Researcher: The target is a ubiquitin-like domain-containing protein from Caenorhabditis, possibly just one domain of it: MQIVVRPISGIDFTLSVEDNQTVQELKENIKNKTGVPVDQMRLIHRGRQLSNETELGTRNFKELDIVFMLLRLLSCSKCPC

The starting minibinder is: SDEFFSESSDKSAKKRMILKILRKVKKDLKKNGADKETIKSVFKALLEIIKKVLGLSAKIVKNIEEFFDQGEEEDANEQIDIFIEFFENVIKLQ

Computed backbone of the complex, before any changes:
Amino acid sequence: MQIVVRPISGIDFTLSVEDNQTVQELKENIKNKTGVPVDQMRLIHRGRQLSNETELGTRNFKELDIVFMLLRLLSCSKCPC
Amino acid sequence: SDEFFSESSDKSAKKRMILKILRKVKKDLKKNGADKETIKSVFKALLEIIKKVLGLSAKIVKNIEEFFDQGEEEDANEQIDIFIEFFENVIKLQ
Repeated sequence: MQIVVRPISGIDFTLSVEDNQTVQELKENIKNKTGVPVDQMRLIHRGRQLSNETELGTRNFKELDIVFMLLRLLSCSKCPC
Repeated sequence: SDEFFSESSDKSAKKRMILKILRKVKKDLKKNGADKETIKSVFKALLEIIKKVLGLSAKIVKNIEEFFDQGEEEDANEQIDIFIEFFENVIKLQ
């Protein structure tokens, strides 16, 4: 099935996903498309953050559901906060 | 009124001011035990202010509004945290 990944200020794109994939694997696929490192990436689906270990099949994804992609914010640019 | 120098300098100051307001709003909503409807109303009002102050594009405004409509989080504190992070992302990318 396909989902829509929506970056805050980028262009939406679709990814094919399977129920037995994890969110970690989804993030790896997004990294391959966008270059955003997995550890800087937060995915929000239906107002809930997706944890890396969650299997996509447990999230009840519908065809073309929107997954918002946020960047992990380091307010001081990688310095200790 | 939008000289390049003035607009660029103004925008950084506006972003800092809005991020400061977001931090205060976060604290006040959690301190007052705001319910989910109050939280959404506050962030919708903030969206209108931020839209005017930073000149958000119609696409970004639509994305924020769609994000509000998707909210299934039942924990009010988690909802506040998610909305704050979403807005911080929008602001920092301006």

Modeller: All structures and binding effects here are computed, not measured.

Researcher: What is the expected binding outcome of p.Lys59Glu + p.Gln70Asp?

Modeller: Probably unchanged binding, so the starting design remains the running best. In binder helix 3, Glu59 loses lysine's hydrogen bond to the target's Gly10 backbone. The shorter Asp70 stops resting against target Arg46 and Phe68 and hydrogen-bonds to the Arg46 backbone instead. These exchanges may cancel, or simply matter little.

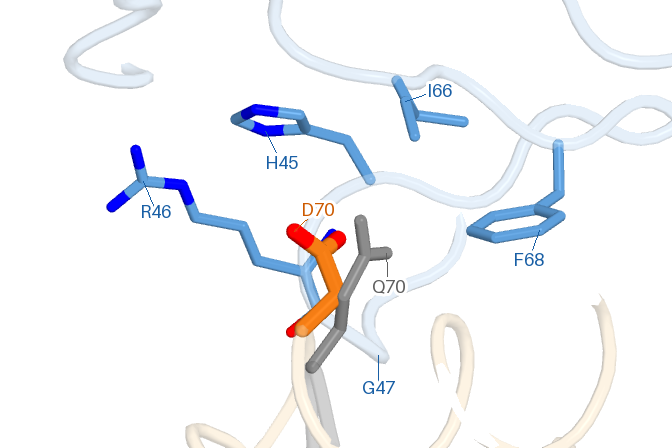
Binder p.Gln70Asp near target Arg46 and Phe68, with the old side chain gray, the new one orange and target residues blue. These views use one predicted model apiece and draw its polar contacts as dashes; the text counts only contacts that most of the models share.

Researcher: Before I order p.Asp81Glu + p.Phe86Tyr, does it hurt binding?

Modeller: No, it is predicted to help, and this variant becomes the running best. In helix 4, Tyr86 covers the same hydrophobic strand face as phenylalanine, touching target Ile8, Phe68 and Leu70. Position 81 has no lasting target contact either way. The contacts don't explain the gain or assign it to either change.

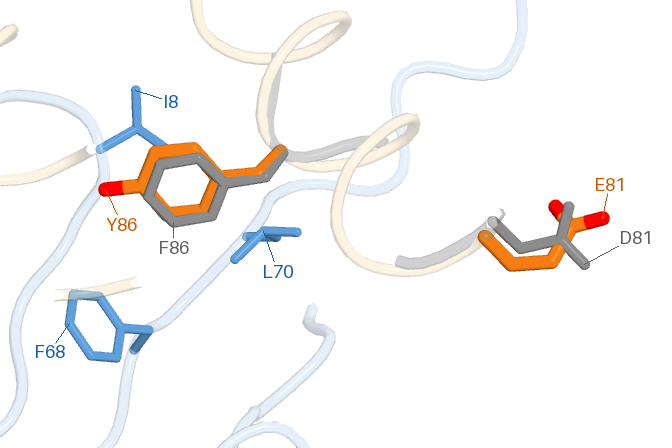
Binder p.Asp81Glu and p.Phe86Tyr with target Ile8, Phe68 and Leu70.

Researcher: Is p.Arg16Met + p.Gly71Trp worth synthesizing for tighter binding?

Modeller: Probably not; predicted binding looks unchanged, so neither is kept. Position 16, in helix 1, stays off the interface. Loop residue Gly71 only grazes target Arg46 and Gly47, whereas Trp71 lies against Gly47. There seems to be room for a large ring, but little hydrophobic surface to reward it.

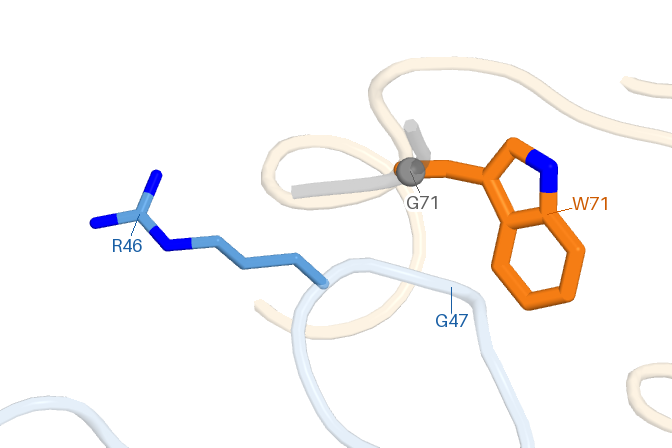
Binder p.Gly71Trp beside target Arg46 and Gly47.

Researcher: Is binding lost with p.Gly71Glu + p.Asn89Met?

Modeller: Yes, predicted binding declines sharply, and both are dropped. Glu71 gains a salt bridge to target Arg46. In helix 4, Met89 keeps asparagine's contacts with target Ile8 and Leu70 and lies against Leu71, but cannot replace its hydrogen bond to the Leu71 backbone. That lost anchor may be the cost, though other contacts shift too and neither change is isolated.

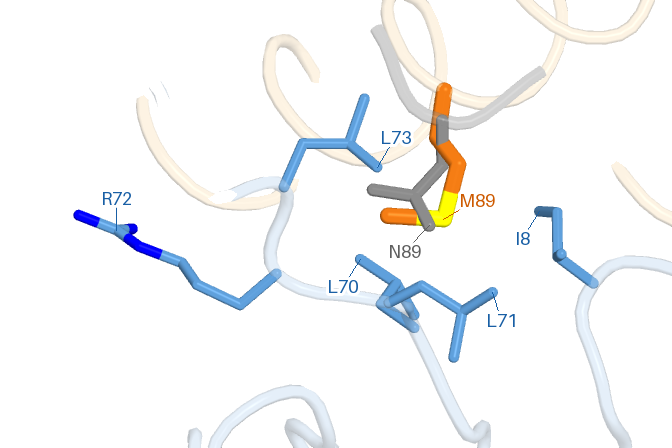
Binder p.Asn89Met near target Ile8, Leu70 and Leu71.

Researcher: Should p.Glu73Tyr + p.Ile82Val be avoided?

Modeller: Not necessarily; the prediction is neutral, and the running best stands. Loop residue 73 trades its salt bridge with target Arg48 for contact with Gly47. In helix 4, the smaller Val82 withdraws from target Ile44 and Arg48 and just brushes Gly47. Neither original side chain appears essential.

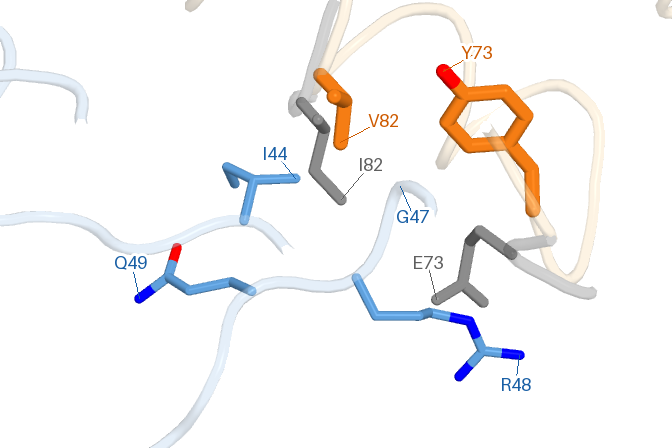
Binder p.Glu73Tyr and p.Ile82Val near target Ile44, Gly47 and Arg48.

Researcher: Does p.Ser12His + p.Tyr86Val improve affinity?

Modeller: No, predicted affinity drops, so Ser12 and Tyr86 stay. Position 12, in helix 1, makes no persistent target contact. Val86 still touches target Ile8 and Leu70 but no longer reaches Phe68, and binder Asn89 and Leu93 lose their hold on Ile8. Valine is plausibly too small to fill the space an aromatic ring occupies.

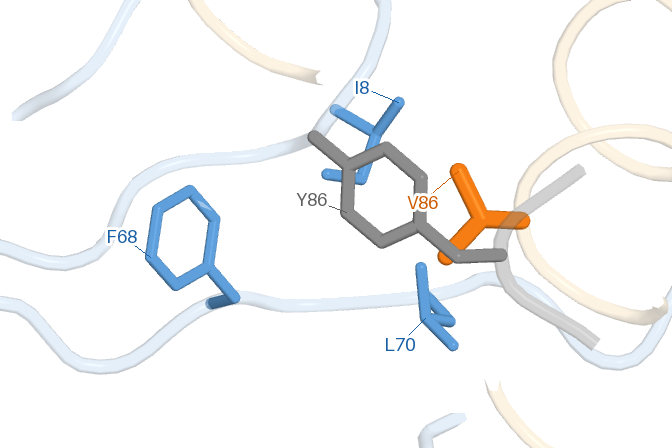
Binder p.Tyr86Val with target Ile8, Phe68 and Leu70.

Researcher: What should I expect from p.Phe67Leu + p.Val90Glu?

Modeller: Probably greatly diminished binding, and neither is carried forward. In the running best, Phe67 of helix 3 sits on target Ile44 and Phe68, and Val90 of helix 4 touches target Ile8. The variant has no reliably predicted binding arrangement, so its contacts are unknown. Removing a ring and placing a charge beside a hydrophobic residue could each be costly.

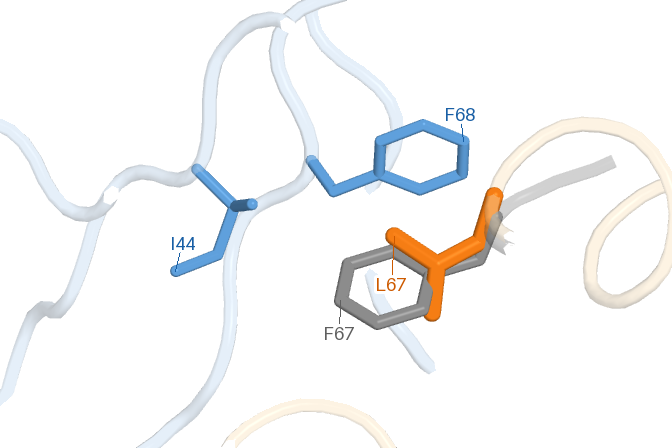
Binder p.Phe67Leu with target Ile44 and Phe68.

Researcher: Before p.Arg16Ile + p.Leu93Tyr goes on the order sheet, does it hurt binding?

Modeller: No, it is essentially neutral in the prediction, and the running best holds. Position 16 again makes no steady contact. At the end of helix 4, Tyr93 keeps leucine's contact with target Ile8 and also reaches Leu71. Elsewhere, binder Lys59 loses its hydrogen bond and Glu73 its salt bridge, which may offset the extra packing.

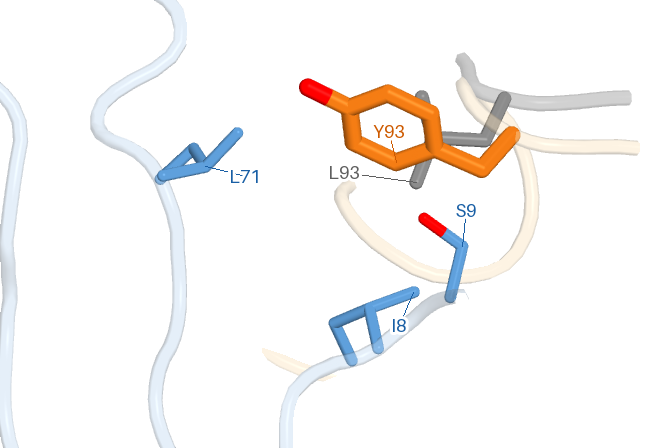
Binder p.Leu93Tyr near target Ile8 and Leu71.

Researcher: If I want tighter binding, is p.Glu85Ala + p.Lys92Ala worth making?

Modeller: Yes, likely worth it: predicted binding improves, making this the running best. Both sit in helix 4. Ala85 gives up glutamate's salt bridge to target Arg42 and hardly reaches Arg42 or Leu70, while Ala92 keeps lysine's contact with target Leu73. Binder Gln70 also settles against target Phe68. Alanine favors helices and may steady this one, but the contacts alone don't account for the gain.

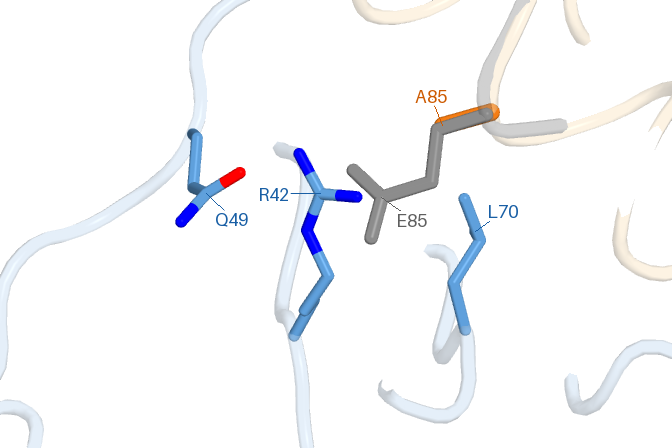
Binder p.Glu85Ala near target Arg42 and Leu70.

Researcher: Is binding lost with p.Phe67Tyr + p.Glu72Pro?

Modeller: Yes, a steep decline is predicted, and both are discarded. Tyr67 touches target Ile44 and Phe68 as phenylalanine does, and loop residue 72 skims target Arg46 before and after. With contacts so alike, the cause is unclear. The hydroxyl may suit a hydrophobic surface poorly, or proline may distort the loop.

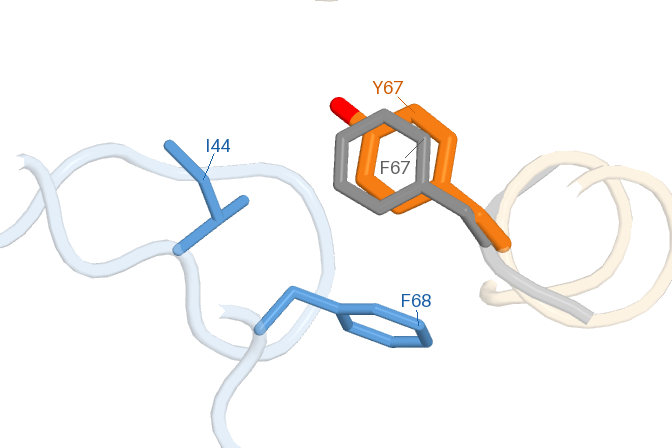
Binder p.Phe67Tyr against target Ile44 and Phe68.

Researcher: Should I avoid p.Gln70Glu + p.Glu73Asp?

Modeller: Not necessarily; it is modelled as neutral and isn't adopted. Glu70 rests on target Phe68 like glutamine. Asp73 keeps the salt bridge that Glu73 now makes with target Arg59 and adds contact with Arg48. Binder residues 72 and 73 also gain backbone hydrogen bonds to target Arg46, yet these additions bring no clear predicted benefit.

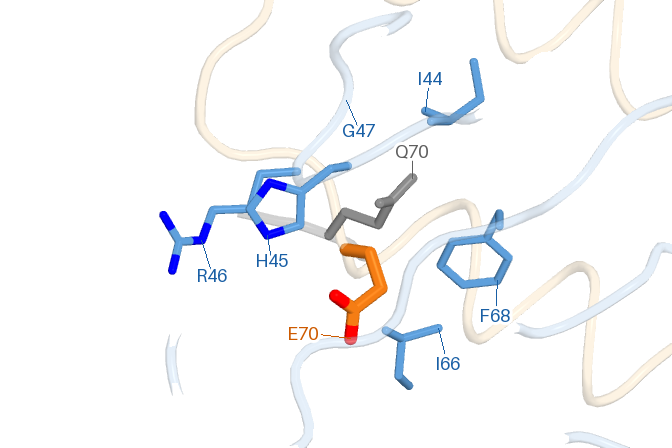
Binder p.Gln70Glu near target Arg46 and Phe68.

Researcher: Can you tell me whether p.Phe67Met + p.Ile82Tyr improves affinity?

Modeller: No, predicted affinity falls a long way, so neither is kept. Met67 touches target Phe68 but loses Ile44. Tyr82 contacts target Ile44 and Gly47, as isoleucine does. A flexible methionine may cover this patch less well than phenylalanine, although the bulkier tyrosine could also be crowding it.

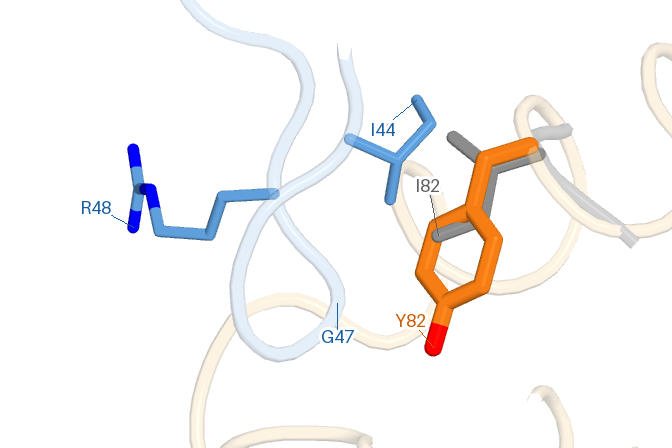
Binder p.Ile82Tyr near target Ile44 and Gly47.

Researcher: What is the expected outcome of p.Glu78Trp + p.Asn89Thr?

Modeller: Probably much weaker binding, leaving the running best in place. In helix 4, Glu78 lies against target Arg48 and hydrogen-bonds to the Gln49 backbone, whereas Trp78 only rests on Gln49. Thr89 preserves the hydrogen bond to target Leu71 and the Ile8 contact, but packs against Leu71 instead of Leu70. That bond alone is evidently not enough, and either change could be responsible.

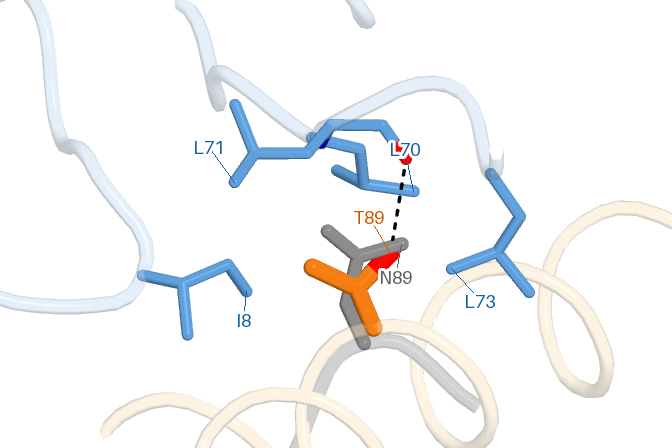
Binder p.Asn89Thr near target Ile8, Leu70 and Leu71.

Researcher: Before I order p.Gly71Ser + p.Ala76Pro, will it hurt binding?

Modeller: No, it is expected to help, and it becomes the running best. Ser71 grazes target Arg46 and Gly47 just as glycine does, and position 76, early in helix 4, stays clear of the target. The difference appears at binder Glu72, which now lies against target Arg46 and forms a backbone-to-backbone hydrogen bond with it. Replacing a flexible glycine and putting proline near a helix start may together hold the loop in a useful shape.

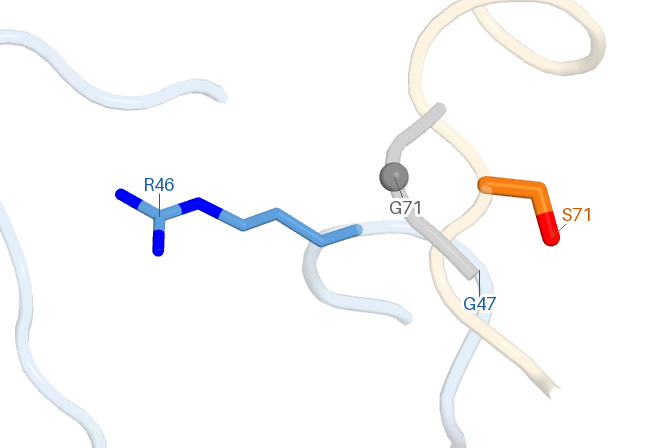
Binder p.Gly71Ser beside target Arg46 and Gly47, with the old binder laid onto the new pose.

Researcher: Is p.Lys59Glu + p.Glu72Pro worth synthesizing for tighter binding?

Modeller: No, it probably binds far worse, and both are dropped. Position 59 has no stable target contact here with either residue. Pro72 rests on target Gly47, losing glutamate's packing against Arg46 and the backbone hydrogen bonds with Arg46 and Arg48. Binder Glu73 also leaves Arg48. Proline lacks a backbone NH and restricts loop shape. It is the likelier cause, since both variants containing Pro72 fare badly, while Glu59 was tolerated earlier.

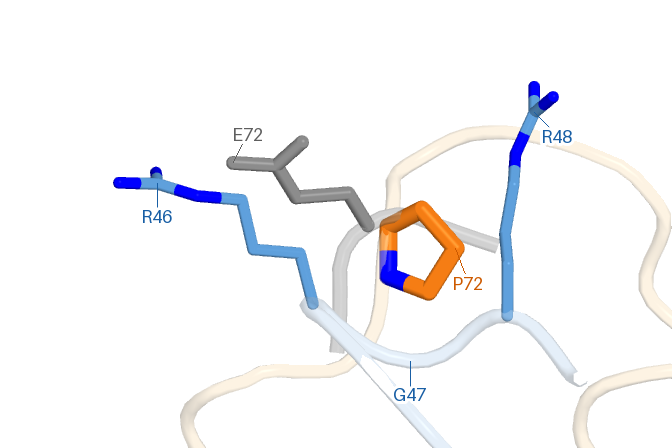
Binder p.Glu72Pro beside target Arg46, Gly47 and Arg48.

Researcher: Is binding lost with p.Glu3Pro + p.Asp10Ser?

Modeller: No, it is predicted to be preserved, and the running best is unchanged. Position 3 is in the binder's opening loop and position 10 in helix 1. Neither engages the target before or after, which fits the neutral result.

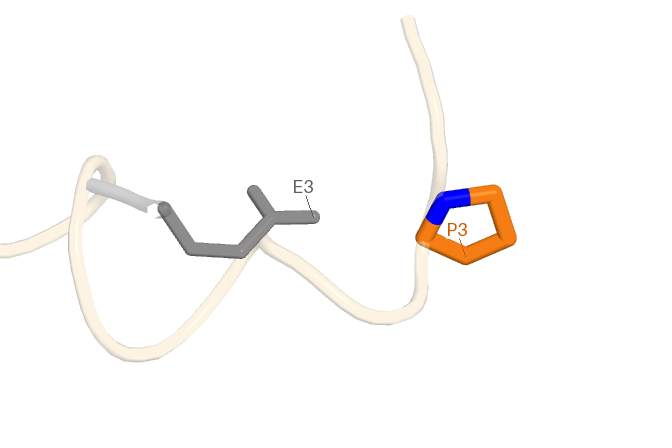
Binder p.Glu3Pro, with the old binder laid onto the new pose and no target residue close enough to draw.

Researcher: Which design comes out best overall?

Modeller: The one carrying p.Gly71Ser + p.Ala76Pro + p.Asp81Glu + p.Glu85Ala + p.Phe86Tyr + p.Lys92Ala. It is predicted to bind far better than the starting design, with a confidently modelled interface: SDEFFSESSDKSAKKRMILKILRKVKKDLKKNGADKETIKSVFKALLEIIKKVLGLSAKIVKNIEEFFDQSEEEDPNEQIEIFIAYFENVIALQ

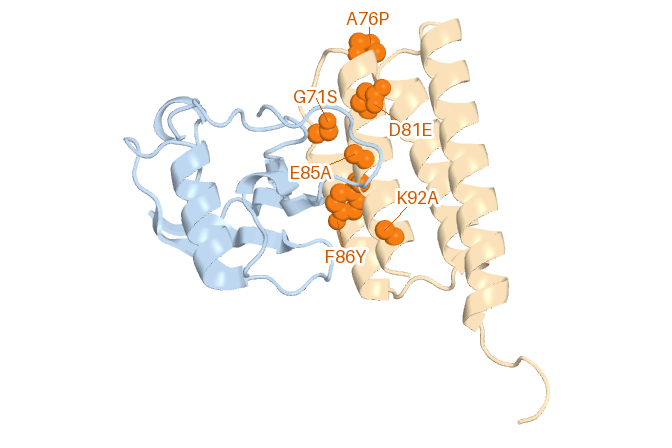
The whole final complex, with the target pale blue, the binder pale orange and side chains that differ from the start as orange spheres.

Researcher: So what does this target want from a binder?

Modeller: The predictions favor hydrophobic coverage of target Ile8, Ile44, Phe68 and Leu70. That means phenylalanine at binder position 67 and an aromatic ring at 86, tyrosine in the best design, supported by Ile82, Val90 and Leu93.

Around that patch, they favor well-placed polar groups. Binder Asn89 both packs against target Leu70 and hydrogen-bonds to the Leu71 backbone. Binder Glu72 makes backbone hydrogen bonds with the target's Arg46 and Arg48, in a loop that fares best with Ser71 and Pro76. Binder Asn63 and Glu66 meet target Arg6 with a hydrogen bond and a salt bridge, though no variant tests them.

The predictions argue against proline at binder position 72, valine at 86, a charge at 90, and replacing Phe67 or Asn89, with the caution that each was tried alongside another change. Salt bridges to target Arg42 and Arg48 appear dispensable, and extra bulk at the rim brings no predicted gain.